Reshaping an antibody against Cx9C motif-containing protein 4

How does an antibody grip a surface where oily side chains sit among charges? This site on Cx9C motif-containing protein 4, from flowering plants, mixes leucine and isoleucine with acids and lysines across helices and loops. A binder must cover the oily parts without stranding charges away from water.

The target sequence: MAQASKEPCKKEACDIQACLSKNNFIPQKCLKVIELLDSCCAKCDYNSTHCASLSGLLKQKPKR

The starting antibody Fv: VH: EVQLVQSGAEVKKPGSSVKVSCKASGYTFTNRGISWVRQAPGQGLEWMGEIDPEDGDTYYAQKFQGRVTITADESTSTAYMELSSLRSEDTAVYYCARLHGTFIPVPDYWGQGTLVTVSS VL: NFMLTQPHSVSESPGKTVTISCTRSSGDIDLGTVQWYQQRPGSAPTTVIYRYDQRFSGVPDRFSGSIDSSSNSASLTISGLKTEDEADYYCQSYDVDNGVLVFGGGTKLTVL

Computed backbone of the complex, before any changes:
């Protein structure tokens, strides 16, 4: 049974893992899904374990 | 409610510096970047730079590199923009804006603006 | 680096629909997101659209955003035009390669 999580942005975090797995863990090939997680996290003021566990990835600007 | 309240208008002489403050409220200050944008009279919006208040990392437009310094004080939830070696063409309204997101920065809430007039 | 080009001005009658274009000079319009800001005279900009087509909080649904990859452009569309919509409108995107925010030159909307 899928329980609605108090932890928002789980789907977006899973989508990043799926994208990275397909693309040899090259974040540059996954910029769109990373941006979608960041937008989700901004809506909840980054108050989710899914935002904290990926914080290093979210803070890396494209091509920095 | 998110608010960005800026310091008051300033009149400056060429060659001096100005420091504009931007006090944020209604959100967790360190979770969002602050961008600075200026607008000369009758002109469009011009990006100056931004800061990530969590670690103090800054990014500046090439045009302002070496003249602008952006800082943040977490204890007062306040960002600052200092522009040095002022010229008459620096006369503008200076805005701070909060950034939605940290990966691709998106200005979402804006301060009321601070008029800086540079005249001899 | 790229530029965002907007028409200098557009005008239309109340109740009609207006579209303001924003054309990116190099690189793809679907990179870096596109935002739209409204600025009334003497006021700070306010956010209307973020991430291409998302309405900001409190923005009426008669405001919409879109992109067109074939013309490398974004558009702000305002239907049911009201006199209170008279303002300057700016598009904005992010240059992912250089890490800078880019604003269009602005469009003055006149409601006749």
């Amino acid at each position: 049974m899928a329980q609605a999580s108090k932890e928002p942005c789980k789907k977006e975090a899973c989508d990043i893992q799926a994208c990275l797995s397909k693309n040899n863990f090259i974040p540059q090939k996954c910029l769109k899904v990373i941006e979608l997680l960041d937008s989700c996290c901004a809506k909840c003021d980054y108050n989710s374990t899914h935002c904290a566990s990926l914080s290093g990835l979210l803070k890396q600007k494209p091509k920095r | 409610e998110v608010q960005l309240v800026q310091s008051g208008a300033e009149v400056k002489k060429p060659g001096s510096s100005v420091k504009v403050s931007c006090k944020a409220s209604g959100y967790t200050f360190t979770n969002r970047g602050i961008s600075w944008v200026r607008q000369a009279p009758g002109q469009g919006l011009e990006w100056m730079g931004e800061i990530d208040p969590e670690d103090g990392d800054t990014y500046y437009a090439q045009k302002f590199q070496g003249r602008v310094t952006i800082t943040a004080d977490e204890s007062t939830s306040t960002a600052y923009m200092e522009l040095s070696s002022l010229r008459s063409e620096d006369t503008a309204v200076y805005y701070c804006a909060r950034l939605h997101g940290t990966f691709i920065p998106v200005p979402d809430y804006w301060g009321q603006g601070t008029l800086v007039t540079v005249s001899s | 680096n790229f530029m965002l080009t907007q028409p200098h001005s557009v005008s239309e009658s109340p109740g009609k629909t207006v579209t303001i274009s924003c054309t990116r000079s190099s690189g793809d319009i679907d990179l870096g997101t596109v935002q739209w800001y409204q600025q009334r005279p003497g006021s700070a900009p306010t956010t209307v659209i973020y991430r291409y087509d998302q309405r900001f909080s409190g923005v009426p649904d008669r405001f919409s955003g879109s992109i067109d990859s074939s013309s490398n452009s974004a558009s702000l569309t305002i239907s049911g035009l009201k006199t209170e919509d008279e303002a300057d409108y700016y598009c904005q995107s992010y240059d992912v390669d250089n890490g800078v925010l880019v604003f269009g030159g602005g469009t003055k909307l006149t409601v006749l």

Antibody residues are marked HC (heavy chain) or LC (light chain) and numbered sequentially along each chain. Every structure, gain, loss and neutral result here is a computational estimate, not a measurement. Each variant is compared with the parent sequence, the best design so far.

What does HC N31W/G101Y do? The asparagine hydrogen-bonds to target D45, and the glycine grazes target D38, A42 and Y46. The pair is predicted to be damaging. No reliable binding pose emerges; the added bulk may not fit, but neither mutation can be singled out.

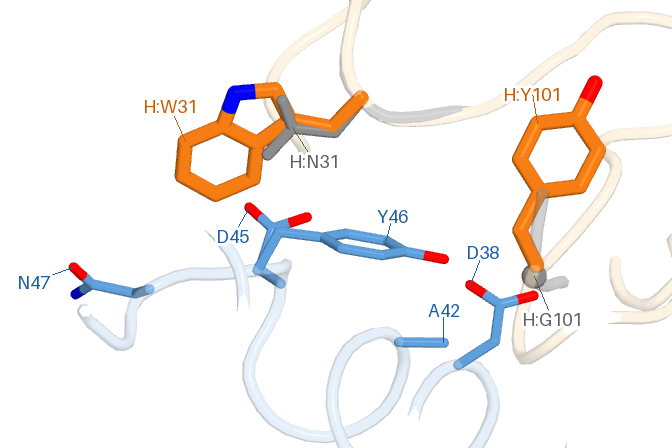
HC N31W/G101Y overlaid on the parent's pose, with old side chains gray, new ones orange, and target D38, A42, D45 and Y46 blue. Each close-up shows one of several predicted models, with close polar atoms joined by dashes; the text counts only contacts that most of the models share.

What about HC T102R? This CDR-H3 threonine hydrogen-bonds to target D38 and L58 through its side chain, and to D38 and Y46 through its backbone. The mutation is predicted to be advantageous and is kept. Arginine retains the backbone bonds and lies against target Y46 and K59, packing that may outweigh the lysine's like charge.

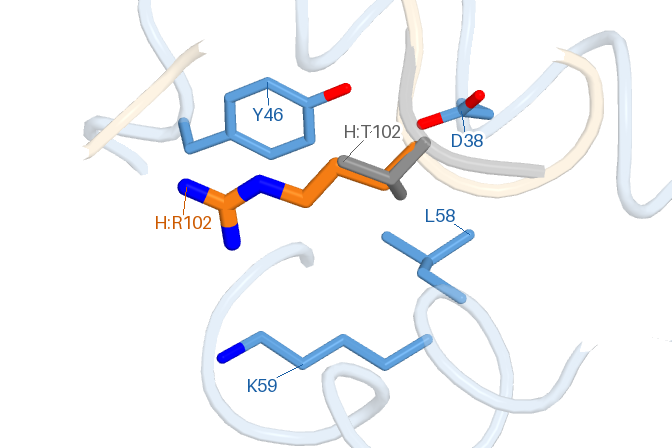
HC T102R with target D38, Y46, L58 and K59.

How does HC I104H fare, replacing an isoleucine that rests against target E35? It is predicted to be tolerated, with no clear gain, and the parent sequence stands. Histidine only brushes target Q60. A new salt bridge from LC R51 to target D38 may offset lost packing.

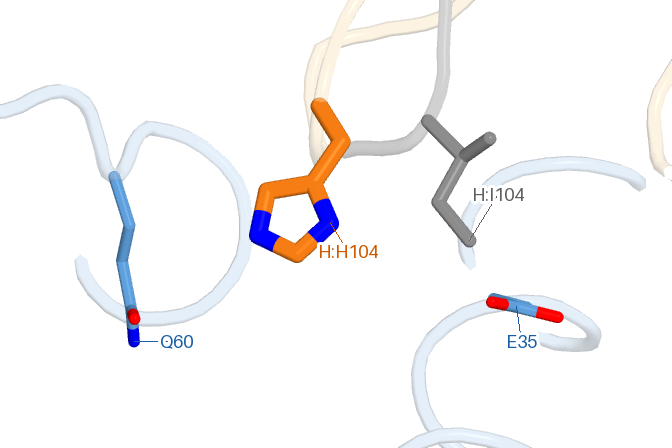
HC I104H with target E35 and Q60.

What happens with HC R102L/F103R? The arginine contacts target Y46 and K59, while the phenylalanine covers target L31, I34, E35 and D38. This variant is predicted to be damaging. Leucine keeps similar contacts, but the new arginine loses target L31, E35 and a backbone bond to L58. Charge may suit that oily patch poorly, though either mutation could be responsible.

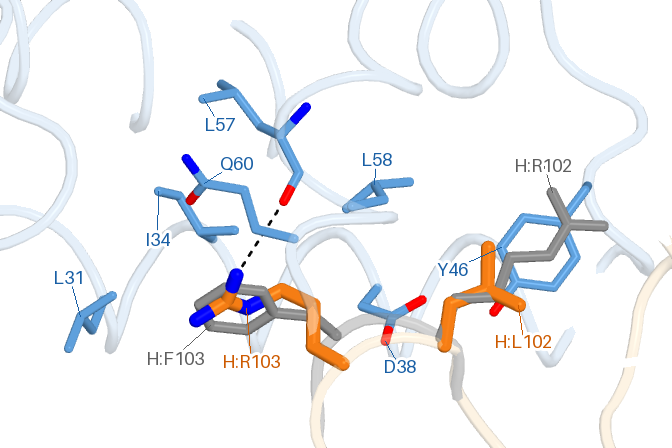
HC R102L/F103R with target I34, D38, Y46 and L58.

And HC F103V, which shrinks the side chain over that same patch? It is predicted to be damaging. Valine touches target I34, D38 and L58 but misses L31, E35 and the backbone bond to L58, suggesting that the ring's reach matters.

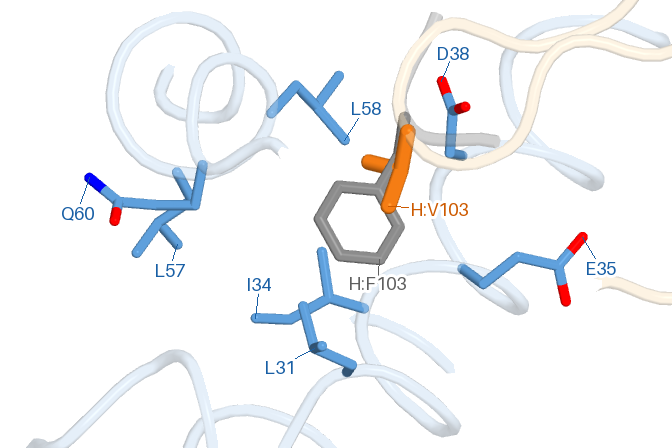
HC F103V with target L31, I34, E35, D38 and L58.

What does LC Y50K do to a framework position that skims target K43? The predicted effect is neutral, and the mutation is not kept. Lysine finds no lasting target contact, so this position probably contributes little.

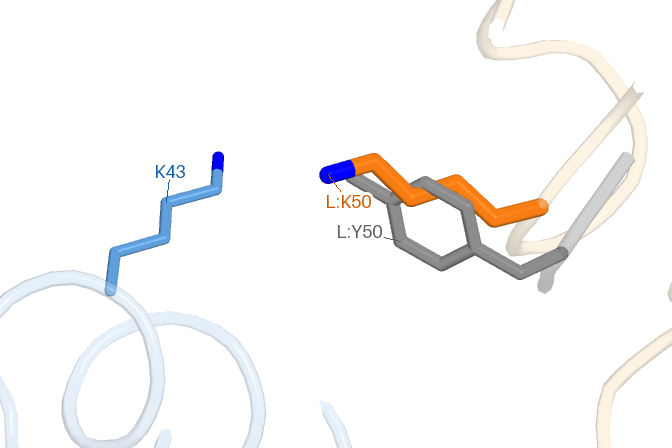
LC Y50K with target K43.

How about LC V96I, enlarging a CDR-L3 valine that sits against target P62? It is predicted to be advantageous and joins the parent sequence. Isoleucine only lightly touches target L31 and P62, so the contacts do not explain the gain.

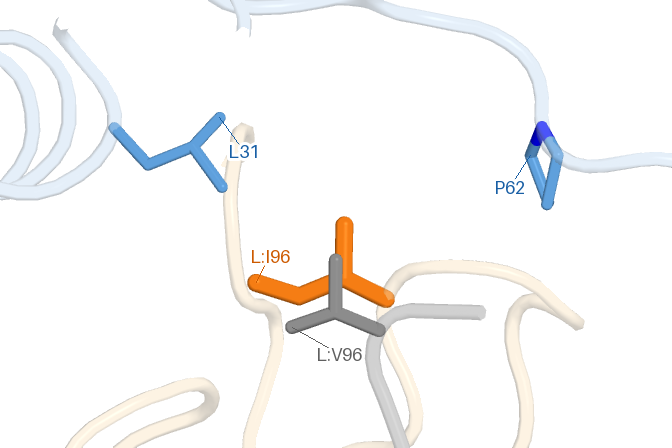
LC V96I with target L31 and P62.

What follows from HC Y27H/F103M? The tyrosine has no stable target contact, while the phenylalanine spans target L31, I34, E35, D38 and L58. Together the mutations are predicted to be damaging. Histidine stays unengaged, and methionine keeps much of the packing, but the pose moves and the backbone bond to target L58 disappears. A flexible chain may anchor less well than a ring, though this pair cannot establish that.

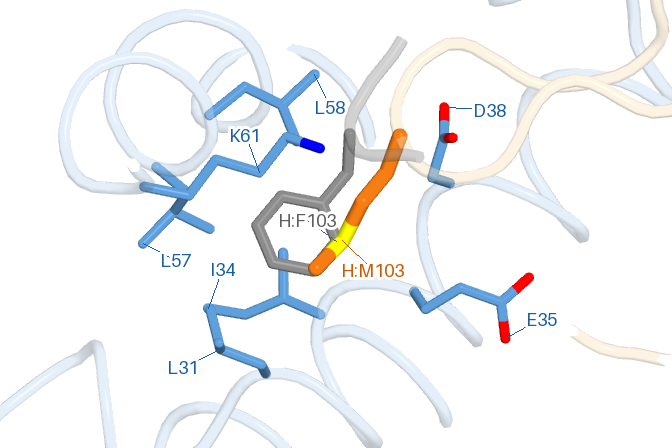
HC F103M with target L31, I34, E35, L58 and K61.

What does HC R32F change? This CDR-H1 arginine forms a salt bridge with target D45 and a hydrogen bond to the backbone of A42. The swap is predicted to be damaging. Phenylalanine lies against target A42, D45 and Y46 but cannot donate a hydrogen bond, a likely cost beside an acid.

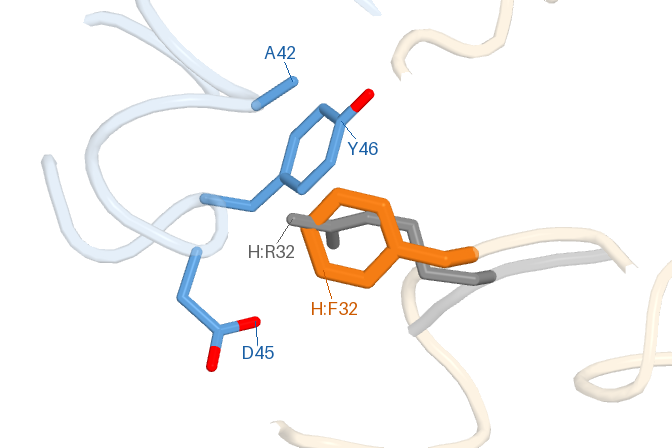
HC R32F with target A42, D45 and Y46.

Does HC T28N matter, where threonine just reaches target D45? It is predicted to be tolerated but is not carried forward. Asparagine makes the same glancing contact, consistent with little change.

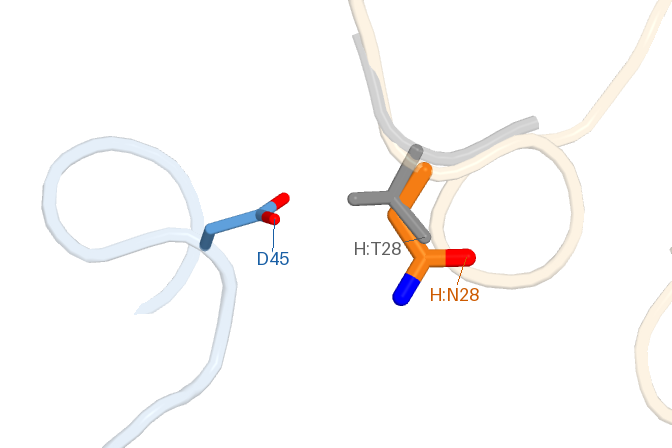
HC T28N with target D45.

What if HC R102M removes the charge lying against target Y46 and K59? The mutation is predicted to be damaging. Methionine preserves the backbone bonds and contacts target Y46, L58 and K59 without charge repulsion, so the contacts leave arginine's advantage unexplained.

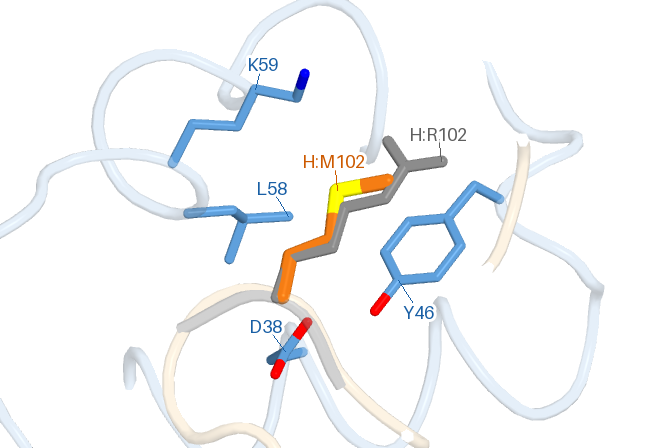
HC R102M with target D38, Y46, L58 and K59.

How does HC R32H compare with the arginine bonded to target A42 and D45? It is predicted to be damaging. Histidine touches target A42 and hydrogen-bonds to D45, but that salt bridge goes, as does one between HC E54 and target K59. A hydrogen bond to D45 alone appears insufficient.

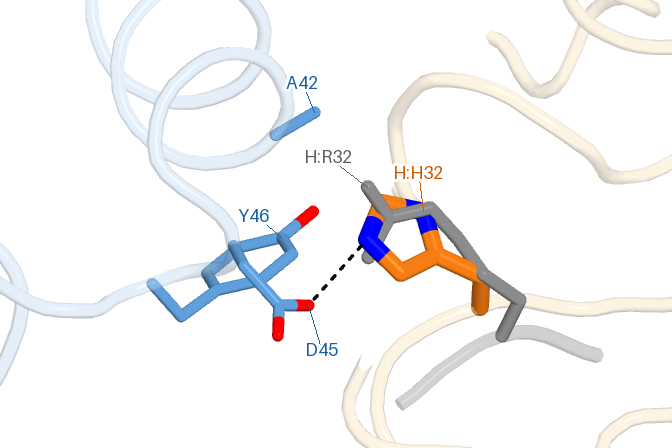
HC R32H with target A42, D45 and Y46.

What about LC Y94V, at a CDR-L3 tyrosine with no persistent target contact? It is predicted to be severely damaging. Valine makes none either, yet HC R102 and HC I104 lose packing against target K59 and E35, respectively. The tyrosine may brace CDR-H3.

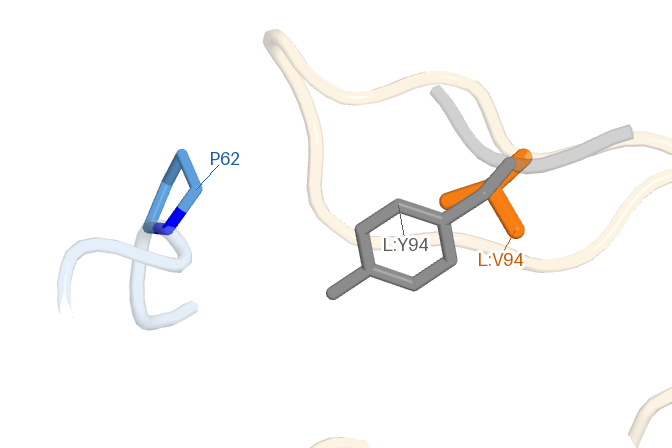
LC Y94V with target P62.

What comes of HC R32T/G101L? The arginine bonds to target A42 and D45, and the glycine lies close to target D38, A42 and Y46. The combination is predicted to be very damaging, and no dependable pose is found. Both variants replacing this glycine behave that way, hinting at limited room, but neither isolates it.

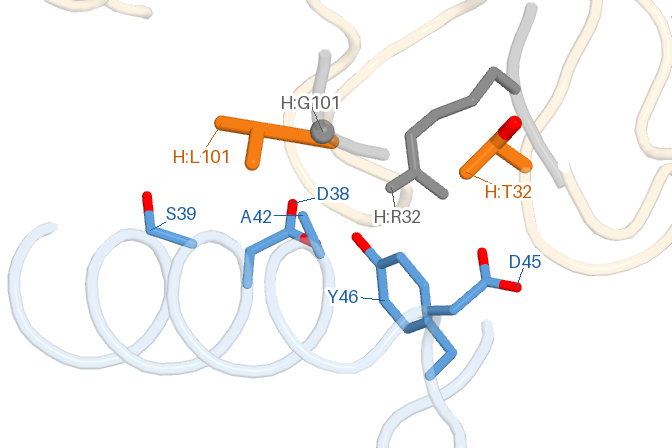
HC R32T/G101L with target D38, A42, D45 and Y46.

What happens when HC R32Y is paired with LC L101Q? The arginine engages target A42 and D45, while the leucine has no steady partner on the target. This variant is predicted to be advantageous, and both mutations enter the parent sequence. Tyrosine hydrogen-bonds to target D45, and glutamine remains unengaged. HC H100 gains a hydrogen bond to target A42, and LC D30 gains one to target K32. A long ring tipped with a hydroxyl may suit this spot, but neither mutation can take sole credit.

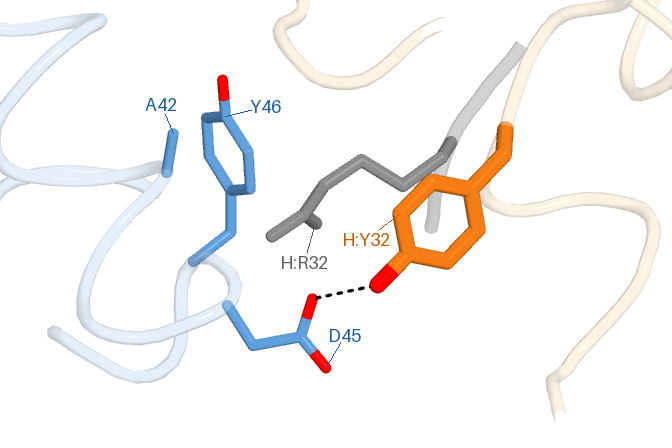
HC R32Y with target A42, D45 and Y46.

What does HC F103M do alone, now that the ring contacts target I34, E35, D38, L58 and Q60? It is predicted to be strongly damaging. Methionine reaches target L54 and L57 as the pose shifts, and the backbone bond to L58 is lost again. This supports the idea that the ring holds the loop in place.

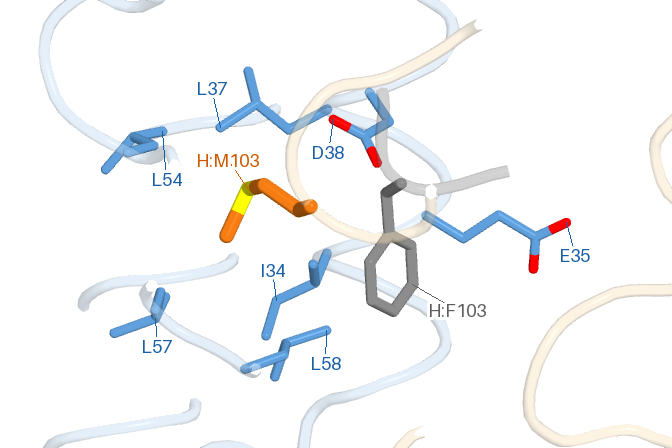
HC F103M with target I34, D38, L54, L57 and L58.

How does HC H100F fare, where histidine rests on target A42 and hydrogen-bonds to its backbone? It is predicted to be highly damaging. Phenylalanine touches target S39, A42 and K43 but cannot make that bond, and broader packing apparently does not compensate.

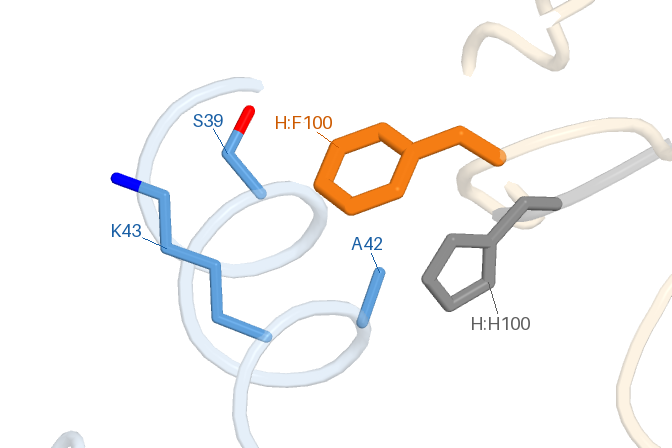
HC H100F with target S39, A42 and K43.

The best design carries HC R32Y/T102R and LC V96I/L101Q. It is predicted to be far better than the start, with moderate confidence in its modelled interface.

Its sequence: VH: EVQLVQSGAEVKKPGSSVKVSCKASGYTFTNYGISWVRQAPGQGLEWMGEIDPEDGDTYYAQKFQGRVTITADESTSTAYMELSSLRSEDTAVYYCARLHGRFIPVPDYWGQGTLVTVSS VL: NFMLTQPHSVSESPGKTVTISCTRSSGDIDLGTVQWYQQRPGSAPTTVIYRYDQRFSGVPDRFSGSIDSSSNSASLTISGLKTEDEADYYCQSYDIDNGVQVFGGGTKLTVL

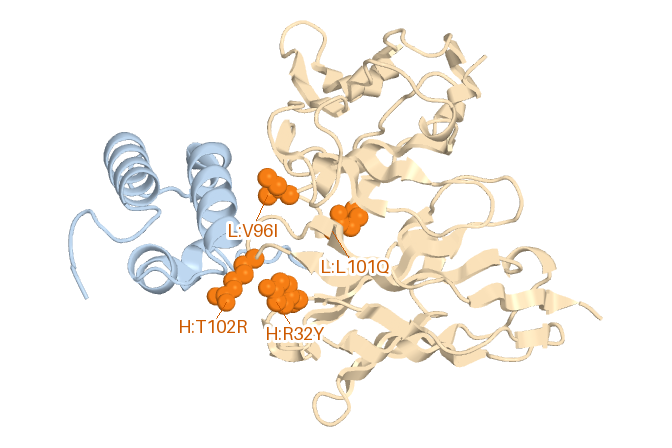
The final complex, with the target pale blue, the antibody pale orange and the mutated side chains as orange spheres.

The predictions favor an interface centered on CDR-H3, whose backbone hydrogen-bonds to target D38, Y46 and L58. They favor phenylalanine at HC 103 over target I34 and L58, arginine at HC 102 along target Y46, and a hydrogen-bonding histidine at HC 100 beside target A42. Target D45 appears best served by a long hydrogen-bond donor at HC 32: arginine, or tyrosine accompanied by LC Q101. Complementary charges surround this core, with HC E54 and HC D55 meeting target K59 and K61, and LC R51 meeting target D38. Isoleucine is preferred to valine at LC 96, near target L31.

The same predictions argue against giving up the ring at HC 103, putting purely nonpolar side chains at HC 32, 100 or 102, shrinking LC Y94 and, less certainly, adding bulk at HC G101.